# Nanobody replacements against an antibiotic biosynthesis monooxygenase

The target was antibiotic biosynthesis monooxygenase from an Acidimicrobiaceae bacterium.

Target sequence: MITVIARWVADEGKDGELESLLGQLAVASRSEKGCIAYQPLRHKEEKNVFAICEQYVDEDAFEDHKNSSHFQELVIARALPLLAERQVDVFSNI

Starting nanobody, numbered sequentially along the chain: QVQLQESGGGLVQAGGSLRLSCAASGTFGSNNIFGWYRQAPGKQREWVAGIIGKISHFYADFVKGRFTISRDNAKNTVFLQMNSLKPEDTAVYYCNRFDGPIDYRTDPWGKGTQVTVSS

Predicted structure:
Amino acid sequence: MITVIARWVADEGKDGELESLLGQLAVASRSEKGCIAYQPLRHKEEKNVFAICEQYVDEDAFEDHKNSSHFQELVIARALPLLAERQVDVFSNI
Amino acid sequence: QVQLQESGGGLVQAGGSLRLSCAASGTFGSNNIFGWYRQAPGKQREWVAGIIGKISHFYADFVKGRFTISRDNAKNTVFLQMNSLKPEDTAVYYCNRFDGPIDYRTDPWGKGTQVTVSS
Repeated sequence: MITVIARWVADEGKDGELESLLGQLAVASRSEKGCIAYQPLRHKEEKNVFAICEQYVDEDAFEDHKNSSHFQELVIARALPLLAERQVDVFSNI
Repeated sequence: QVQLQESGGGLVQAGGSLRLSCAASGTFGSNNIFGWYRQAPGKQREWVAGIIGKISHFYADFVKGRFTISRDNAKNTVFLQMNSLKPEDTAVYYCNRFDGPIDYRTDPWGKGTQVTVSS
């Protein structure tokens, strides 16, 4: 089981659009066979700071997520242009 | 020192071609994801083309078959071949890398390379 922790920071004025995209991304990602959990989070105090807590059955399931049409459309084409900062860490579950 | 560096921009007449390069200072992994983006003055940054892994290519609708993204892993370089250029393609072009779960860029947007298409 793989856990992914992402931190995305929206450009000034782009937090509303990013939040909307993350909602759509969560719905689509939860429909993936190998996606156990997909939870976008918004920082309680810094309006432009978001996180995503993701869980996949294995590394192949995470690769399937990155090759999906919703990843291409919502992450690569739409979300990334809105970001000032991006960090992603991948963990094996204990 | 620099993780990604764009080059190959310039001034070209409408209908012309340019080939943009994105050189990486690190080794490409098999699962690296790259994208080309552009920003015209006063406009929002927009996505142009993407490449996932070895062979998965996808393009924004406005490309309409005019641009081709490719990668050369031996040279750690991603390319954007731009044909049939139009004045509306005038922008600064940026590349960006999704280095999987561990790698990231402290500055996700570099200086880019200017493309200017004259009518």

Every structure and binding effect described here was predicted by computation rather than measured.

## The CDRs at the target's helices and strand

The first variant combined Phe58Tyr in the binder's CDR2 with Phe98Arg in CDR3, and predicted affinity decreased sharply. Phe58 had rested against target Gln72 and Ile76, and Phe98 against target Ile76, Leu80 and Arg86. The variant could not be placed reliably, so its contacts were unknown. A positive charge beside two aliphatic residues and another arginine was a plausible liability, although the tyrosine may also have contributed.

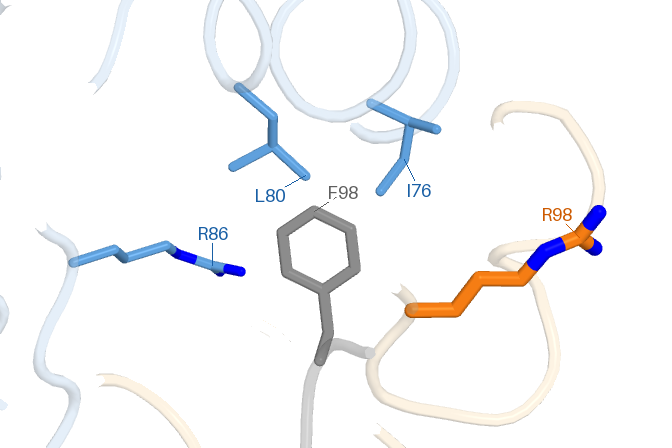
Phe98Arg beside target Ile76, Leu80 and Arg86, with the old side chain gray, the new one orange and target residues blue. In every panel, a dashed line is a polar contact in that particular model; some don't hold up in repeat predictions, and the text doesn't count them.

Asn31Gln in CDR1 together with Ser56Arg in CDR2 was computed to be favorable, and this variant became the incumbent. Position 31 traded a hydrogen bond to target Glu63 for a glancing contact. Ser56 had had no consistent partner, whereas the longer arginine just reached target Asn67. That reach may have helped, but such faint contacts did not really explain the gain.

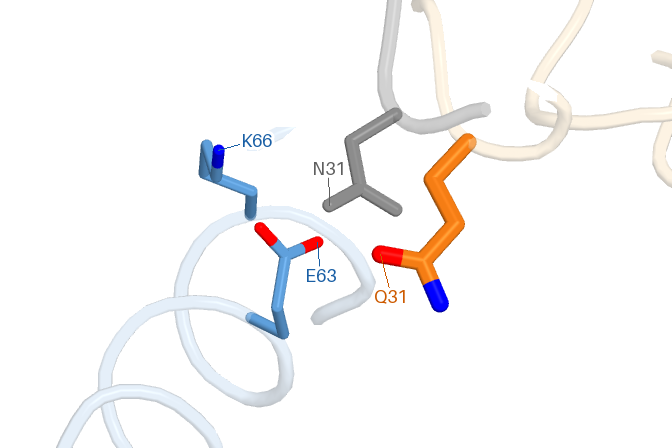
Asn31Gln near target Glu63 and Lys66.

With Phe58Ser and the CDR3 replacement Pro108Asn, predicted affinity decreased. Ser58 hydrogen-bonded to target Gln72 but gave up the ring's packing against target Ile76. Asn108 only grazed target Ala84 and Glu85, where proline had fitted closely. Binder Asp107 and Trp109 gained contacts with target Arg86 and Ala84, respectively, which apparently did not make up for the lost nonpolar packing.

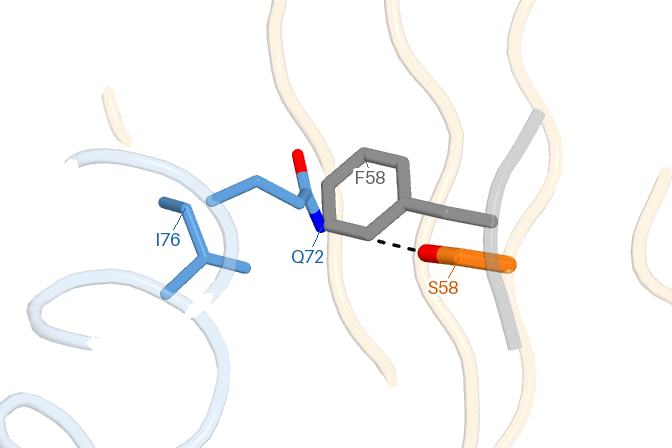
Phe58Ser beside target Gln72 and Ile76.

Ile33Tyr in CDR1, Phe58Tyr in CDR2 and Thr106Ser in CDR3 were computed to be strongly unfavorable together. Ile33 had lain against target Lys66 and Ile76, Phe58 against target Gln72 and Ile76, and Thr106 against target Glu85. No dependable complex emerged, as in the earlier variant containing Phe58Tyr. Extra bulk and hydroxyl groups around Ile76 may have fitted poorly, but neither tyrosine was tested alone.

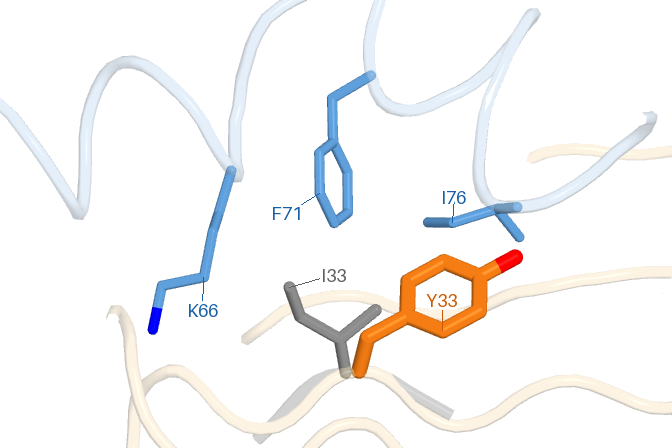
Ile33Tyr laid onto the earlier design's pose, with target Lys66, Phe71 and Ile76.

Pairing Thr106Ser with Gln31Ser increased predicted affinity, and both serines joined Arg56 in the incumbent. Ser31 lost the faint contact with target Glu63, and Ser106, lacking threonine's methyl group, only brushed target Glu85. Fewer contacts offered no obvious reason for an improvement, though they suggested that neither interaction was essential.

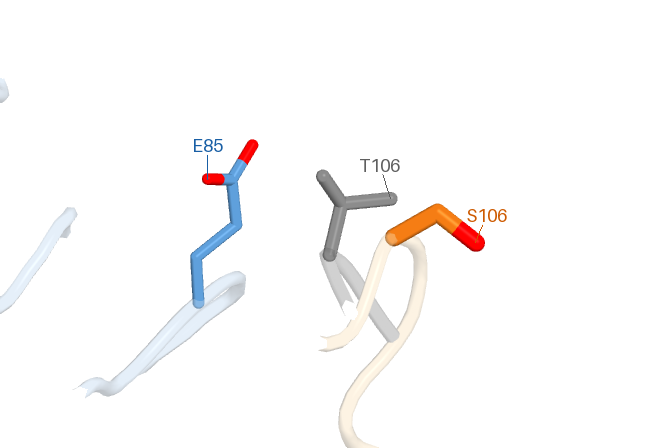
Thr106Ser next to target Glu85.

Next came Ile52Lys in CDR2 with Asp99Ser and Arg105Pro in CDR3, which greatly decreased predicted affinity. In the incumbent, Ile52 met target Ile76, Asp99 formed a salt bridge with target Lys66, and Arg105 skimmed target Arg86. The variant's position was too uncertain to assign contacts. Removing an acid while adding a lysine could have worsened the electrostatics near Lys66, and proline could have distorted the loop.

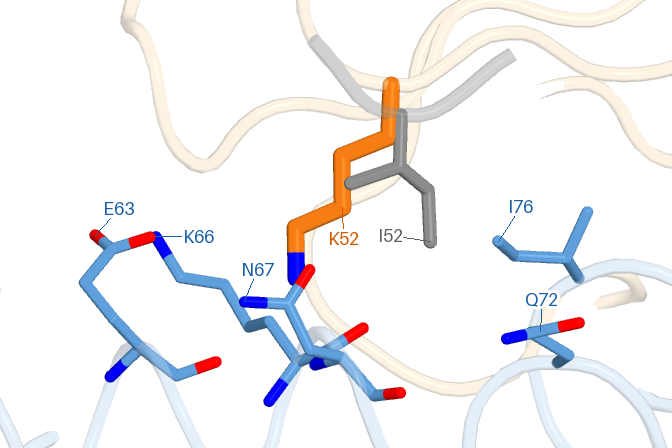
Ile52Lys superimposed on the earlier design's pose, among target Glu63, Lys66, Asn67, Gln72 and Ile76.

## Around target Phe71, Ile76 and Leu80

Ile33Tyr with the CDR3 replacement Tyr104Ser was computed to be unfavorable. Ile33 had spanned target Lys66, Phe71 and Ile76, but the larger tyrosine kept only Ile76, suggesting that a compact, branched side chain fitted better. Ser104 retained little of the old ring's contact with target Gln87. Although binder Phe98 gained target Val88, the framework lost Gln44's packing against target Lys14 and Arg45's hydrogen bond to the backbone of target Pro81.

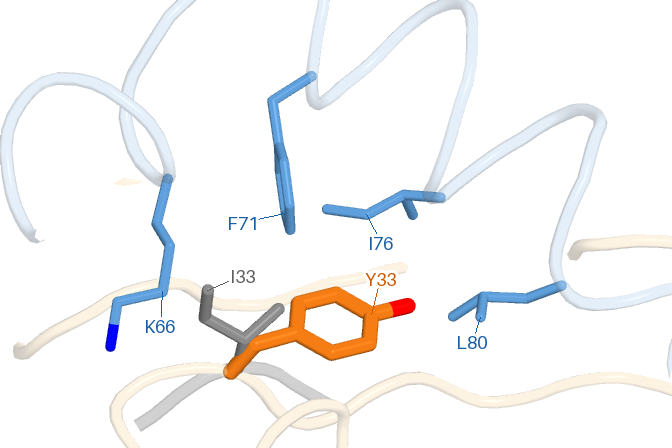
Ile33Tyr with target Lys66, Phe71, Ile76 and Leu80.

Two CDR3 replacements, Phe98Trp and Ile102Leu, decreased predicted affinity. Phe98 had sat among target Trp8, Phe71, Val75, Leu80 and Arg86, with a backbone hydrogen bond to Arg86. Tryptophan kept those neighbors but lost the bond, perhaps because the larger ring displaced the main chain. Position 102 merely exchanged light contacts with target Gln87, Val88 and Asp89 for one with Val90.

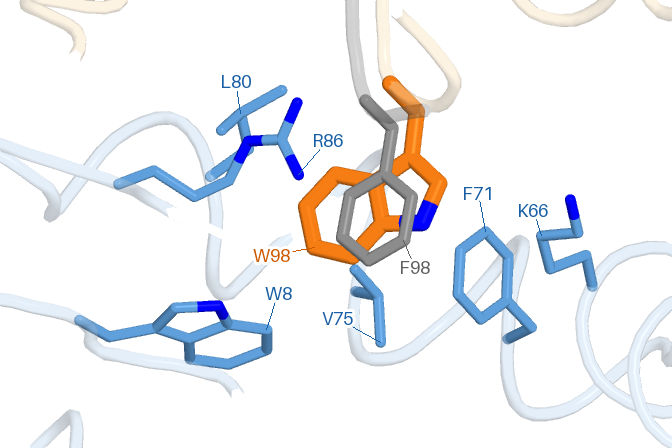
Phe98Trp among target Trp8, Lys66, Phe71, Val75, Leu80 and Arg86.

The combination of Ile52Phe, Arg56Ser and Phe98Tyr brought a large decrease in predicted affinity. Position 52 shifted from target Ile76 to the polar Asn67 and Gln72, and Ser56 lost the hydrogen bond that arginine by then made to the Asn67 backbone. Tyr98 preserved phenylalanine's contacts and added target Ile76, but brought a hydroxyl into largely nonpolar surroundings. Binder Asp99 also came close to the like-charged target Glu63. Any of these could have contributed.

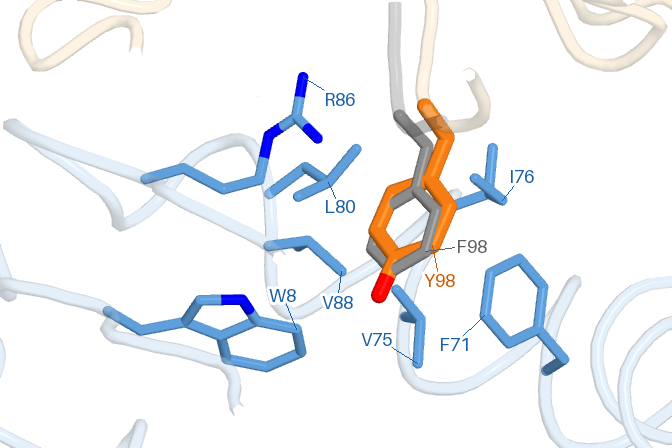
Phe98Tyr among target Trp8, Phe71, Val75, Ile76, Leu80, Arg86 and Val88.

## The strand at target Arg86 and Gln87, and the neighboring helices

Ile102Leu with Asp107Glu, both in CDR3, left predicted affinity about the same, so the incumbent stayed. Leu102 lost isoleucine's marginal contacts with target Gln87 through Asp89. Asp107 had had no stable partner, while the longer glutamate lay against target Arg86. Binder Phe98 stopped packing against that same arginine, so one contact may simply have offset the other.

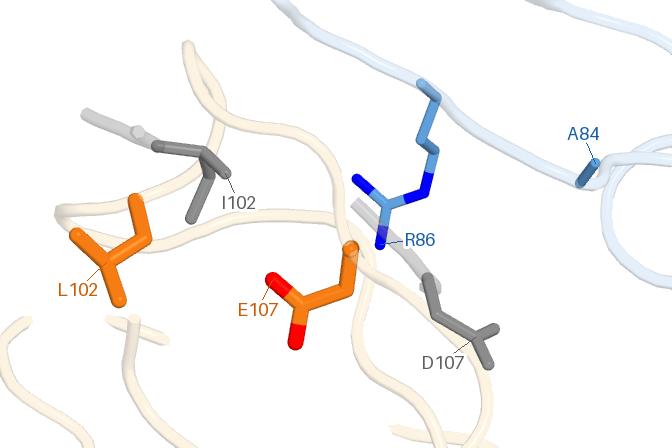
Ile102Leu and Asp107Glu, with target Ala84 and Arg86.

Ile52Val plus Tyr104Val was computed to be roughly neutral and was not kept. Val52 lost target Ile76 and only grazed Asn67, while Val104 kept just a trace of tyrosine's contact with target Gln87. Binder Gln44 gained a hydrogen bond to the backbone of target Pro81. Either the lost packing mattered little or the new bond compensated.

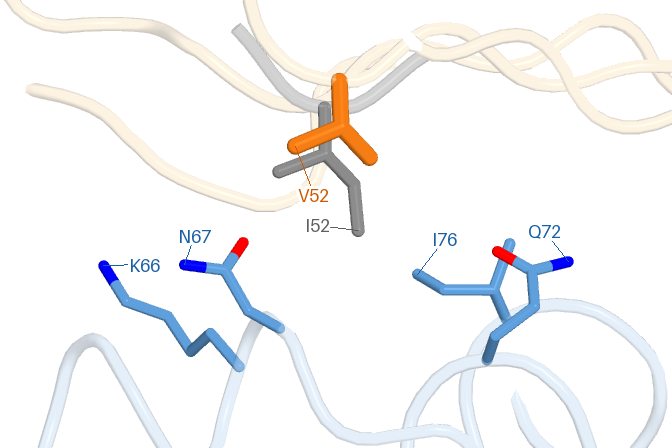
Ile52Val near target Lys66, Asn67, Gln72 and Ile76.

When Ile33Thr was combined with Phe98Leu, predicted affinity fell steeply. Threonine lost target Lys66 and Phe71 and scarcely reached Ile76. Leucine met target Ile76 and Leu80, but gave up Trp8, Phe71, Val75 and Arg86, including the backbone hydrogen bond. Binder Gln44 also lost its packing against target Lys14. The two smaller side chains probably left the hydrophobic patch underfilled.

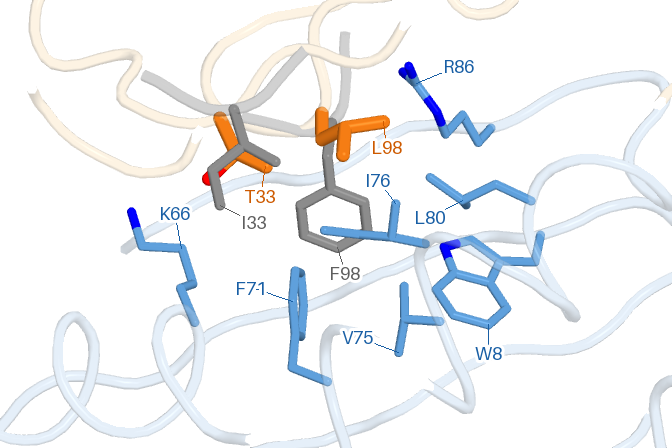
Phe98Leu and Ile33Thr, with target Trp8, Lys66, Phe71, Val75, Ile76, Leu80 and Arg86.

A variant carrying Ile33Ala and Ile102Pro was computed to be unfavorable. Alanine held none of isoleucine's contacts with target Lys66, Phe71 and Ile76, and binder Phe98 lost its packing against target Val75 and Arg86. Ile33 may therefore have helped to seat that ring. Pro102 lay more firmly against target Gln87 than isoleucine had, and binder Asp99 gained packing with target Lys66, but these gains apparently fell short.

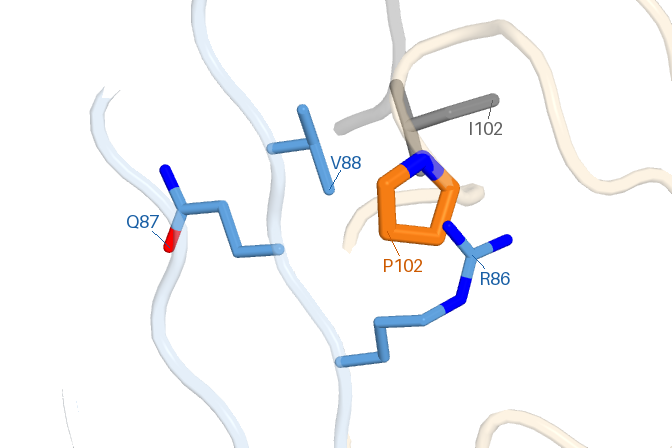
Ile102Pro beside target Arg86, Gln87 and Val88.

Together, Ile33Tyr, Phe58Val and Tyr104Gln decreased predicted affinity. Tyr33 again kept only target Ile76, Val58 kept target Gln72 but lost Ile76, and Gln104 made only slight contact with target Gln87. Binder Asn32 gained a hydrogen bond to target Glu63, while Phe98 lost its backbone bond to target Arg86. Since removing Tyr104 had been tolerated in the valine variant, poorer packing at positions 33 and 58 seemed the likelier cause.

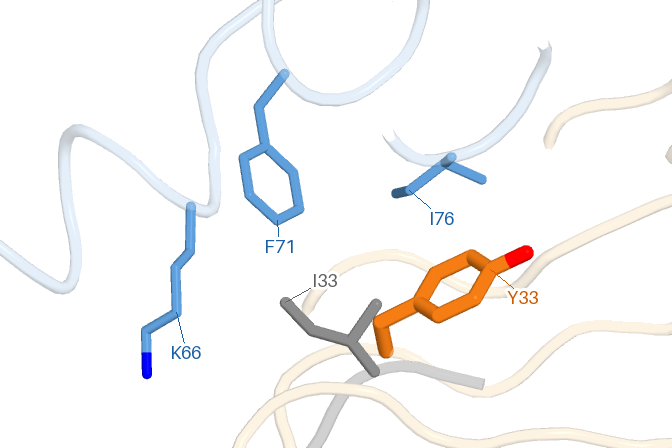
Ile33Tyr beside target Lys66, Phe71 and Ile76.

Gly100Asp, Tyr104Ser and Asp107Ser, all in CDR3, increased predicted affinity and were carried into the incumbent. Asp100, like the glycine before it, had no lasting target contact. Ser104 exchanged the ring's packing against target Gln87 for light contacts with Arg86 and Gln87, and the previously unengaged position 107 just reached target Ala84. Binder Trp109 gained packing against target Leu80, while Pro108 lost target Ala84. The loop may have settled differently, but the contacts did not single out any replacement.

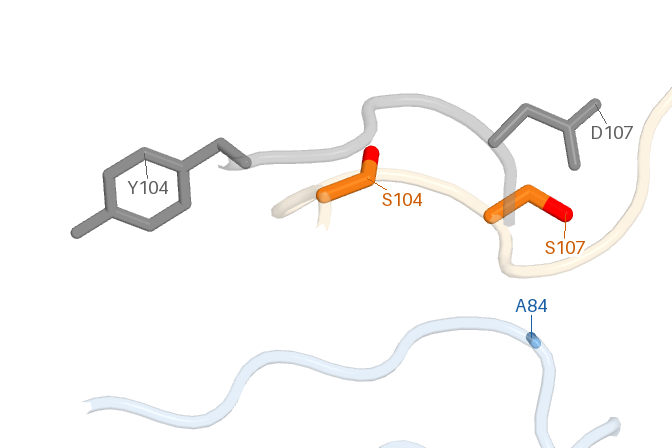
Tyr104Ser and Asp107Ser near target Ala84, with the old binder laid onto the new pose.

## Around target Lys66

Ile52Lys with Asp99Ser was computed to be strongly unfavorable, this time without an accompanying proline. Ile52 had lightly contacted target Lys66 and Asn67, and Asp99 had only brushed Lys66. Lys52 hydrogen-bonded to the Lys66 backbone, Ser99 grazed target Arg86, and binder Asp100 formed a salt bridge with Lys66. However, binder Ile33 lost its packing against Lys66, Trp47 lost target Ile76, and Arg45 lost its bond to the backbone of target Leu83. The new polar contacts seemed to come at the expense of the wider fit.

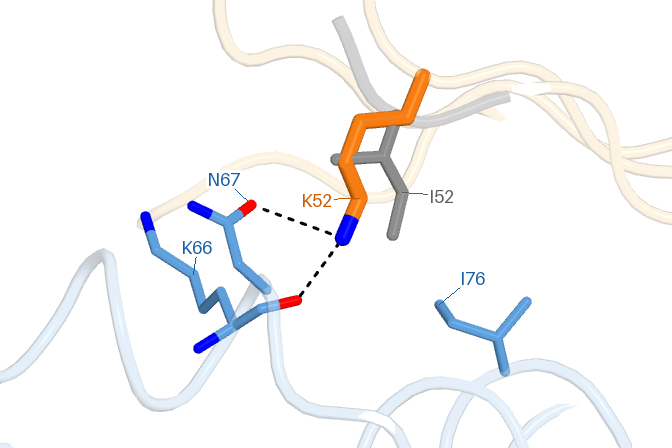
Ile52Lys near target Lys66, Asn67 and Ile76.

## The whole interface

The best design was the incumbent carrying Asn31Ser, Ser56Arg, Gly100Asp, Tyr104Ser, Thr106Ser and Asp107Ser relative to the start. Its predicted affinity was far higher than the starting nanobody's, and its interface was modeled with confidence.

Final sequence: QVQLQESGGGLVQAGGSLRLSCAASGTFGSSNIFGWYRQAPGKQREWVAGIIGKIRHFYADFVKGRFTISRDNAKNTVFLQMNSLKPEDTAVYYCNRFDDPIDSRSSPWGKGTQVTVSS

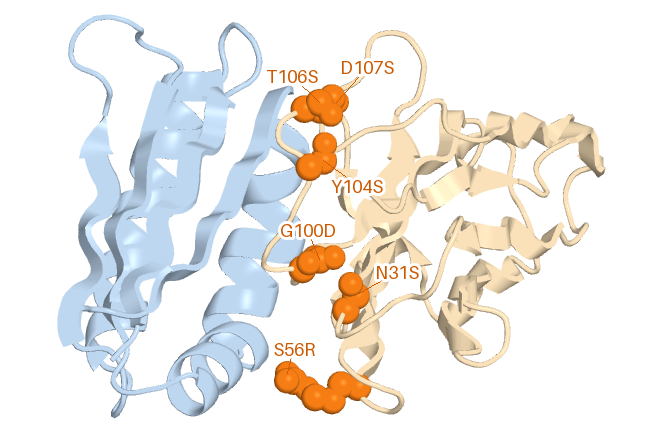
The final complex, with the target pale blue, the binder pale orange and side chains that differ from the start as orange spheres.

The predictions favored a binder that covered the target's hydrophobic patch of Phe71, Val75, Ile76 and Leu80 with closely fitting nonpolar side chains. That meant a branched isoleucine at position 33 and phenylalanines at 58 and 98, with Phe98 also making a backbone hydrogen bond to target Arg86. The framework, which was never varied, supplied much of the rest. Tyr37, Trp47 and Trp109 packed along the stretch from target Ile76 to Pro81, Gln44 hydrogen-bonded to target Lys14, and Arg45 formed a salt bridge with target Asp11.

Around that core, the predictions favored a long hydrogen-bond donor at binder position 56, where arginine reached target Asn67 and Gln72. They accommodated small serines at 31, 104, 106 and 107 and an aspartate at 100. They argued against enlarging, shrinking or adding polarity to positions 33, 58 and 98, and against combining Lys52 with the loss of Asp99. Because every variant carried several replacements, these preferences were inferred from combinations.